# Side-chain choices in a minibinder against an HNH nuclease domain-containing protein

The target is an HNH nuclease domain-containing protein from Bacilli: MKIGHSKKAAQNQQYEDYWKLTVEYSDINGSQFKDTLSIIIKYIDLHPELQNSELSSKEISAKYKELQKRIYSVYPKKDMASTRKSINQMVKLGFVEPFLKGYHRLTKKFLNANNNDKRALIFSEIFYKSANFQSSVTRDESDVRQINFFLMTLMYHPEKRFNRDEIVALMSTDIKSYSRGYLTYDELKSKVTFAKVIDFQGRKYNQIAYFFNFLQYVPGISVSKKKDSVVYTEDATIQLKDSISLRRDPTLFRIMRENIKQESIEKYGKVVCYLTKQELKGLVVSHIVRSADALRNMDVETAYDYENALLLEPNSDAYFDKHDLTFVEEGIPVYGNDVSEDFIKGKQGMKLDGFILTEKRLGYLVEHRNKFNSKNNVP

The starting binder: MLEEFKKAKTFKEANNFTLVTVFSLLEDADENDDIYSKEEKEAYEKEFEIFLDLLEEKRERERQ

Predicted structure:
């Protein structure tokens, strides 16, 4: 095997030393991307033995090769490297588990999305939560995900922006070496120099281009039209009331916010308060089960579940958050002892609509009502 | 790579070496289309298959 100095240095940077953004199909809305993913998850569903921890690597490799042949029959390529990349990208993007053991719970929702905006939002959640650019067979060896590391470094950047050289430097970084979870500005500058020394941009220009394409889906940043820079966008004006979830992970909170806004648009045609039905500036994503309570129980899913929230105008949120306002199963508001008469009169005849009272929301509201009852001495 | 494979004392260690080191070379070659020739990629694929065979031989010896 012939390896020059540059190639040998790249091989000595094992798969953990840099971000391996394996991509064959970069258009998440394209038929090639969706068809390939569909073939993979159907194969996994037909082969439950893949979840058996006693399968040998040879047995797993044989199934992986069978899957390659099935994909190749639909999308022939000049070599199997391209077909392997089309599978491995789904592992690295967060859709598929290593060794074809399973797939992300949102994958079917992604495939079944009825418009591109919905699909993009589902992708952003999967990508942020689960993307891992290590080897497709050994991912999840780190507690810190590369996208989170990227965003933390951006937030601590003095200009809250990256040029292309800085993004390239991040992609050349072994994030496991930085237990803090981000690069300081001085460390970033050193990594820019390092990336130039090893010619990372020249060797990985396609992977850098594909990374920019996926970054456009990450809430809280803007990618330049030339795909040569990113800027940390202004955070939403959502108030930080008892919401440890917002401060702990602003990106997960933004995903939650975009999901509930999309729900409002689907149900009402616009973004409205779910009680008054009015379109207002300053609407609040109002947690039903407080994020602090969910996180105390290690329940990250509940803390960022958009169904664990209502869109409320600020005054309703203020009472709801303090358990001075709650709702029965029919969506009718119930008021505690500390609610002003003017507020109650102003909300007369209003209720939450049944089509937003999903099974999950009704479940969360039981806990909310229990706290309301306790606070307001309801037997 | 064979000498490092032989240093593994258990099937689990040999399996981990095969996946972390040997497969990673194939994946790196796949990612670097403009550096690696088709023949080099095929050579890495063949090497991975050889190590899968060696791994199964090691598994069979440990079962006995």
């Amino acid at each position: 095997m012939k390896i020059g100095h540059s190639k040998k240095a790249a091989q000595n940077q094992q798969y953990e030393d840099y971000w391996k953004l394996t991509v064959e199909y970069s258009d998440i809305n394209g038929s090639q991307f969706k068809d390939t993913l569909s073939i993979i998850i159907k194969y996994i569903d037909l082969h439950p033995e893949l979840q058996n921890s006693e399968l040998s690597s040879k047995e797993i490799s044989a199934k992986y090769k069978e899957l390659q042949k099935r994909i190749y029959s639909v999308y022939p390529k000049k070599d199997m490297a391209s077909t392997r990349k089309s599978i491995n990208q789904m592992v690295k993007l967060g859709f598929v588990e290593p060794f074809l053991k399973g797939y992300h719970r949102l994958t079917k929702k992604f495939l079944n999305a009825n418009n591109n905006d919905k699909r993009a939002l589902i992708f952003s959640e999967i990508f942020y939560k689960s993307a891992n650019f290590q080897s497709s067979v050994t991912r999840d060896e780190s507690d810190v995900r590369q996208i989170n590391f990227f965003l933390m470094t951006l937030m601590y950047h003095p200009e809250k922006r990256f040029n292309r050289d800085e993004i390239v430097a991040l992609m050349s970084t072994d994030i496991k070496s930085y237990s803090r979870g981000y690069l300081t500005y001085d460390e970033l500058k050193s990594k820019v120099t390092f990336a130039k020394v090893i010619d990372f941009q020249g060797r990985k220009y396609n992977q850098i281009a594909y990374f920019f394409n996926f970054l456009q889906y990450v809430p809280g940043i803007s990618v330049s039209k030339k795909k040569d820079s990113v800027v940390y966008t202004e955070d939403a004006t959502i108030q930080l009331k008892d919401s440890i979830s917002l401060r702990r992970d602003p990106t997960l909170f933004r995903i939650m916010r975009e999901n509930i806004k999309q729900e409002s648009i689907e149900k009402y045609g616009k973004v409205v308060c779910y009680l008054t039905k009015q379109e207002l500036k300053g609407l609040v994503v109002s947690h039903i089960v407080r994020s602090a309570d969910a996180l105390r129980n290690m329940d990250v899913e509940t803390a960022y579940d958009y169904e664990n929230a209502l869109l409320l105008e600020p005054n309703s949120d203020a009472y709801f958050d303090k358990h001075d306002l709650t709702f029965v199963e029919e969506g009718i508001p119930v008021y505690g002892n500390d609610v002003s008469e003017d507020f109650i009169k102003g909300k007369q005849g209003m209720k939450l609509d049944g089509f937003i009272l999903t099974e999950k929301r009704l479940g969360y509201l039981v806990e909310h009502r229990n706290k309301f009852n306790s606070k307001n001495n309801v037997p | 790579m064979l000498e490092e494979f032989k240093k593994a004392k258990t099937f689990k260690e040999a399996n981990n070496f095969t996946l972390v080191t040997v497969f990673s070379l194939l994946e790196d070659a796949d990612e670097n289309d403009d550096i690696y020739s088709k023949e080099e990629k095929e050579a890495y694929e063949k090497e991975f298959e050889i190590f899968l065979d060696l791994l199964e031989e090691k598994r069979e010896r440990e079962r006995q």

Every structure and outcome here is a computed prediction, not a laboratory measurement.

## Mutant 1

Problem: Our template, the best design so far, is the starting binder. By your estimate, do valine in place of its Leu52 and aspartate in place of its Glu56 strengthen, weaken or preserve binding?

Solution: They weaken it, by this prediction. In the template's third helix, Leu52 rests against target Ser57, while Glu56 only grazes target Ser56, Ser57 and Lys58. The mutant cannot be placed reliably on the target. Shorter side chains may fail to reach this patch, but we cannot blame either substitution alone.

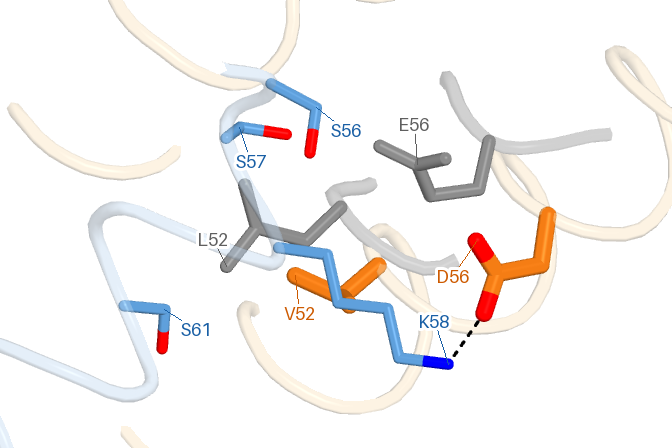
Valine replaces Leu52 and aspartate replaces Glu56 near target Ser56, Ser57 and Lys58, with old side chains gray, new ones orange and target residues blue. In every panel, a dashed line is a polar contact in that particular model; only those that persist from model to model count as bonds in the text.

## Mutant 2

Problem: With glycine in place of Ile35, is the binder stronger or weaker than the template?

Solution: Neither; it is predicted to be about on par. This loop isoleucine merely brushes target Lys7, and glycine makes no lasting contact. The binder shifts, gaining contacts at target Leu55 and Ser56 while losing others at Lys85 and Lys204, perhaps an even trade. We keep the template.

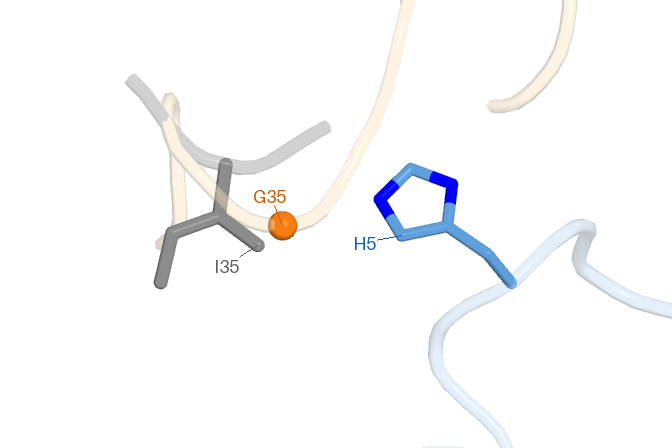
Glycine replaces Ile35 near target His5, with the old binder overlaid on the new pose.

## Mutant 3

Problem: Could serine in place of Glu27 give the binder a tighter hold?

Solution: No, the modelled hold stays similar. From the second helix, Glu27 forms a salt bridge with target Lys92 and hydrogen bonds with target Ser136. Short, neutral serine only skims this area, and other contacts go too. As the binder moves, however, its Phe11 and Asn15 meet target Ser56, which may compensate. The template stands.

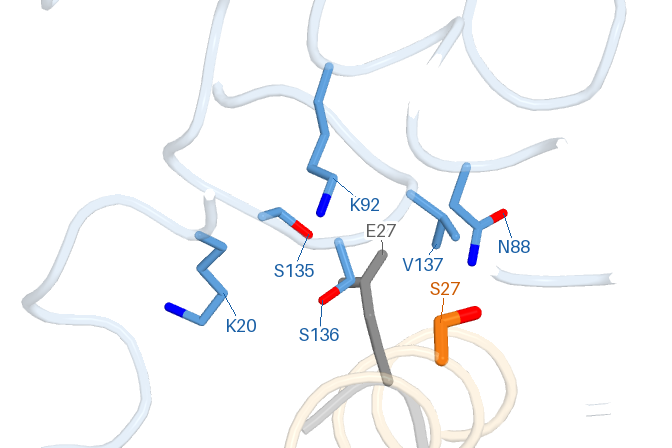
Serine replaces Glu27 near target Asn88, Lys92 and Ser136.

## Mutant 4

Problem: Would you expect glycine in place of the binder's Phe23 to strengthen, weaken or preserve binding?

Solution: It preserves it, by this prediction. The second helix loses the ring that lay against target Val137, and salt bridges to target Lys92 and Lys204 disappear. In the shifted binder, Leu19 reaches target Ser57 and Leu52 reaches target Lys58, possibly offsetting the losses. Glycine is not carried forward.

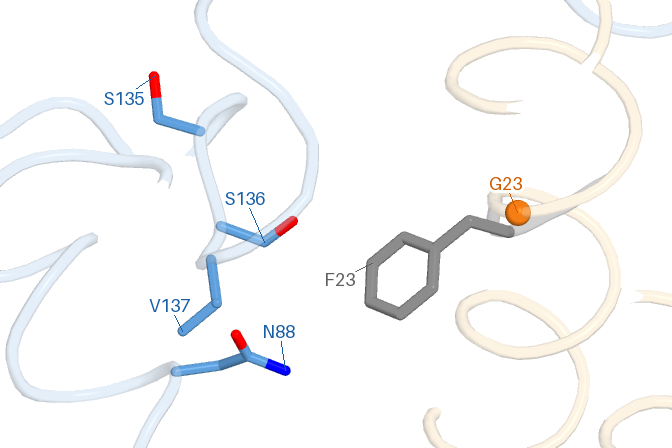
Glycine replaces Phe23 near target Ser136 and Val137.

## Mutant 5

Problem: Does glutamate in place of Leu52 make a stronger or weaker binder than the template?

Solution: Weaker, as computed. Leucine sits against target Ser57, whereas the glutamate mutant has no dependable bound arrangement. Together with the valine in mutant 1, this suggests that the third helix needs both reach and nonpolar character here. Leu52 stays.

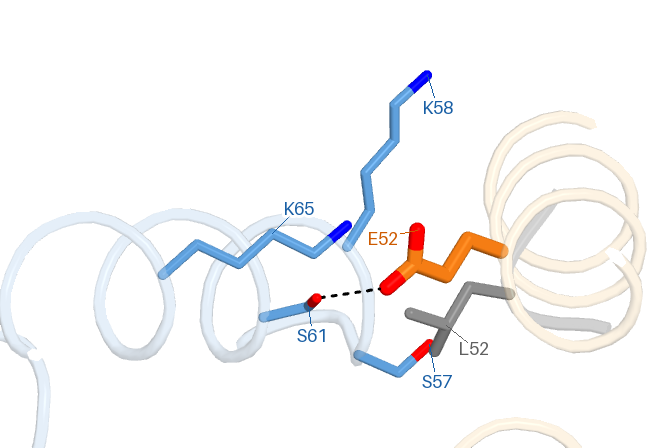
Glutamate replaces Leu52 near target Ser57, Lys58 and Ser61.

## Mutant 6

Problem: Could aspartate in place of Glu31, with glycine in place of Ile35, tighten the binder's hold?

Solution: No, the predicted hold is much the same. Although the binder moves, the shorter acid in its second helix keeps the hydrogen bond to target Thr22, giving up only the packing there. The loop glycine again finds no steady partner. Neither substitution is kept.

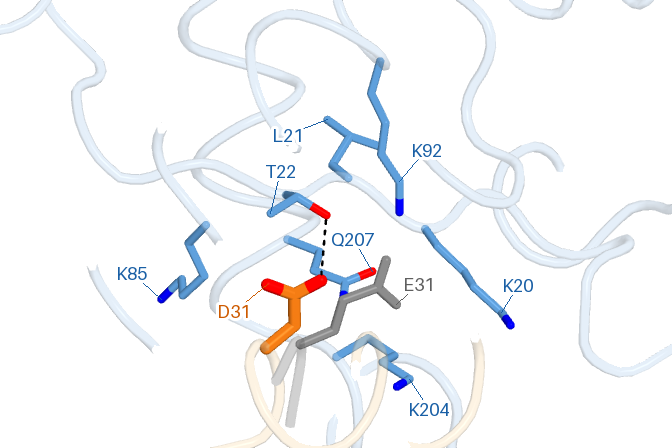
Aspartate replaces Glu31 near target Lys20, Thr22 and Lys92.

## Mutant 7

Problem: What is your estimate for isoleucine in place of the binder's Asp34: is binding strengthened, weakened or preserved?

Solution: Weakened, by this prediction, so the template remains. This loop aspartate has only a glancing contact with target Tyr205, and the mutant's placement is uncertain, so the contacts do not explain the result. Perhaps a branched, nonpolar residue suits the loop poorly.

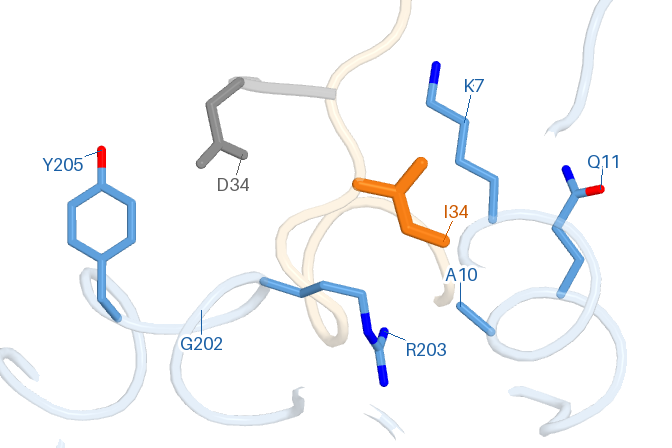
Isoleucine replaces Asp34 near target Arg203 and Tyr205, with the mutant overlaid on the template's pose.

## Mutant 8

Problem: Is a binder with methionine in place of Leu19 and tryptophan in place of Asn32 stronger or weaker than the template?

Solution: Neither; the two are computed to be about level. Methionine, in the second helix, meets target Phe99 as leucine does. The loop tryptophan lies against target Arg203 and Lys204, which asparagine scarcely reaches. Binder Glu31 gains a hydrogen bond to target Gln207, but binder Asp28 loses its salt bridge to target Lys204. Added contact need not mean improvement, and we adopt neither substitution.

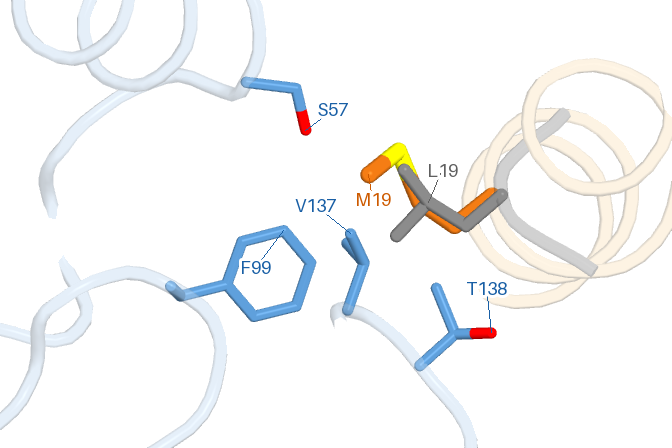
Methionine replaces Leu19 near target Ser57 and Phe99.

## Mutant 9

Problem: Could lysine in place of Asp28 and methionine in place of Lys41 give the binder a firmer grip?

Solution: Yes, a firmer grip is predicted, and this mutant becomes the template. Position 28, in the second helix, gives up its salt bridge to target Lys204 without finding a steady replacement. Position 41, in the third, goes from grazing target Asp79 and Ala81 to grazing target Arg84.

The binder resettles, bringing its Phe11 and Asn15 against target Ser56, with Asn15 hydrogen bonding to the backbone of target Leu55. This may help, but mutants 2 and 3 gain those contacts without improving, so the explanation is incomplete. Neither substitution can take sole credit.

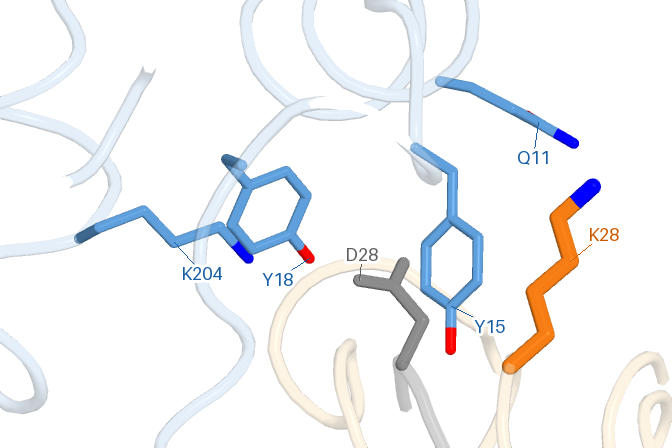
Lysine replaces Asp28 near target Tyr15, Tyr18 and Lys204.

## Mutant 10

Problem: With arginine in place of Asn15, is the binder stronger or weaker than the new template?

Solution: Far weaker, as modelled. From the second helix, Asn15 hydrogen bonds to the backbone of target Leu55 and Ser57 and to the Ser57 side chain, while nestling against target Ser56. Its compact amide can both donate and accept hydrogen bonds. Long, charged arginine probably cannot reproduce that fit, and no convincing complex emerges. Asn15 stays.

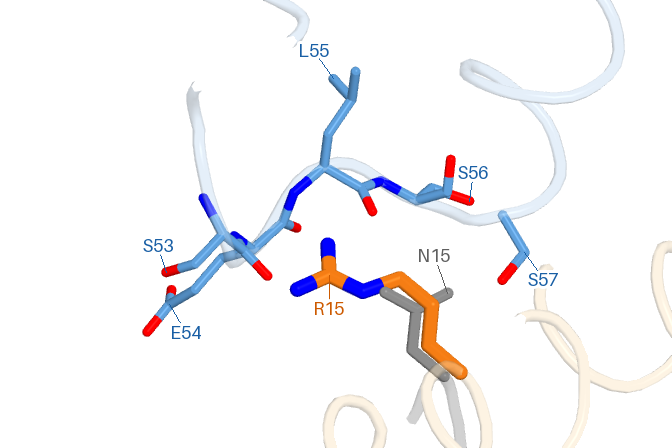
Arginine replaces Asn15 near target Leu55, Ser56 and Ser57, with the mutant overlaid on the template's pose.

## Mutant 11

Problem: Do you expect glutamate in place of Lys12 and aspartate in place of Thr21 to strengthen, weaken or preserve the binder's hold?

Solution: They weaken it greatly, by this prediction, and are dropped. Both sit in the second helix, where Lys12 forms a salt bridge with target Glu54 and Thr21 has no regular target partner. The mutant cannot be positioned with confidence. Repulsion from target Glu54 is plausible, but aspartate also tends to destabilize helices, and we cannot separate the effects.

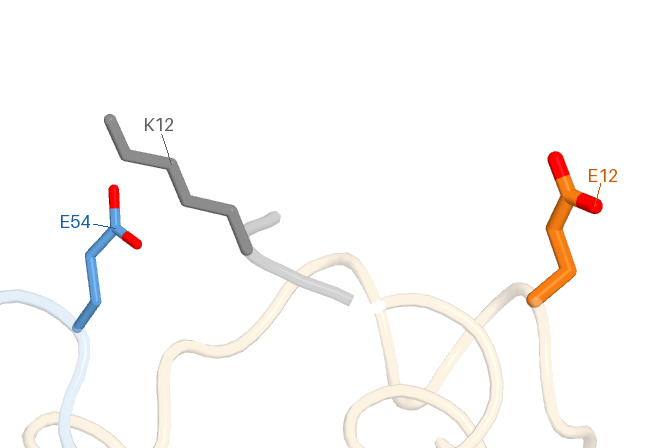
Glutamate replaces Lys12 near target Glu54, with the mutant overlaid on the template's pose.

## Mutant 12

Problem: Could tryptophan in place of Phe23 give the binder a tighter hold?

Solution: Yes, a tighter hold is predicted, and tryptophan joins the template. Since the shift in mutant 9, Phe23 faces target Ser61 and Thr138. Tryptophan keeps those contacts and also reaches target Ile60, although binder Glu31 draws away from target Lys20. The larger ring probably buries more nonpolar surface. Glycine's tolerance here in mutant 4 belongs to the earlier arrangement, so a side chain's value seems to depend on how the binder sits.

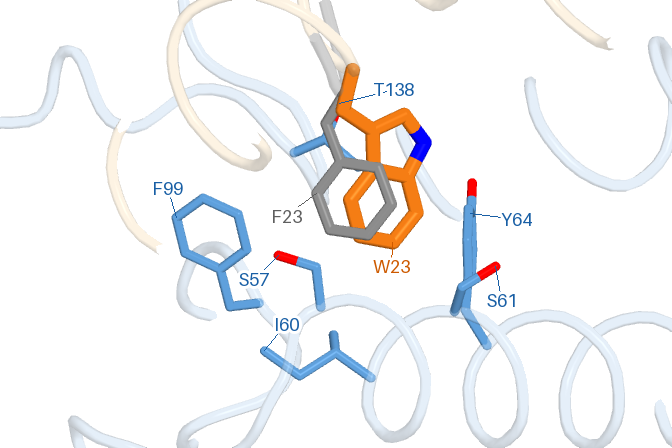
Tryptophan replaces Phe23 near target Ile60, Ser61 and Thr138.

## Mutant 13

Problem: By your estimate, does lysine in place of the binder's Leu19 strengthen, weaken or preserve binding?

Solution: It strengthens it, by this prediction, and is kept. In the second helix, leucine touches target Ser57, Ile60 and Phe99, while lysine retains only Phe99. Its hydrocarbon stem may lie along that ring, much like methionine in mutant 8, leaving the charge in water. The contacts alone do not explain the gain.

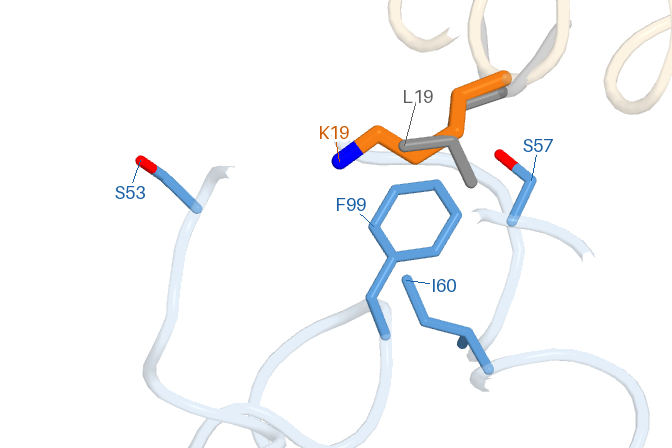
Lysine replaces Leu19 near target Ser57, Ile60 and Phe99.

## What the target asks of a binder

Mutant 13 is the best design overall, combining Lys19, Trp23, Lys28 and Met41. It is predicted to bind far better than the start, with a confidently modelled interface.

Its sequence: MLEEFKKAKTFKEANNFTKVTVWSLLEKADENDDIYSKEEMEAYEKEFEIFLDLLEEKRERERQ

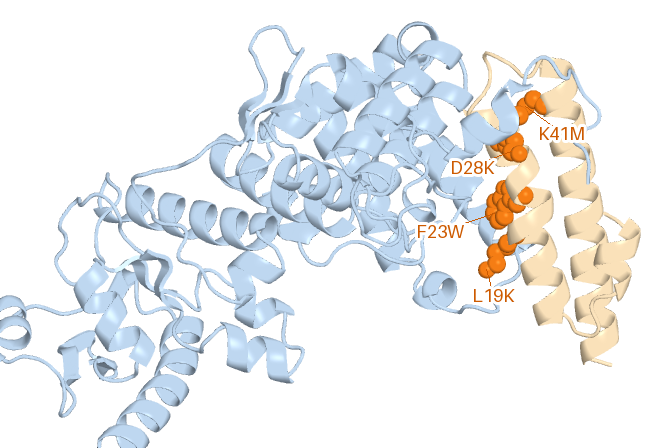
The final complex shows the target in pale blue, the binder in pale orange and side chains that differ from the start as orange spheres.

The predictions favor a binder that covers the target from Glu54 to Ser61. On the binder's second helix, that means aromatic Phe11, positive Lys12, a small hydrogen-bonding amide at 15, lysine at 19 beside target Phe99, and a large ring at 23 reaching target Ile60. On the third helix, they favor leucine at 52 against target Ser57 and Lys58. Binder Lys28 and Met41 are supported only as a pair.

Complementary charges complete the final model. Binder Asp30, Glu31, Asp34, Glu49 and Asp53 pair with target Arg84, Lys92, Lys204, Lys65 and Lys58, respectively, and binder Lys28 now reaches target Glu16.

In the binder, the predictions disfavor arginine at 15, isoleucine at 34, glutamate at 52, shortening 52 and 56 together, and placing acids at both 12 and 21.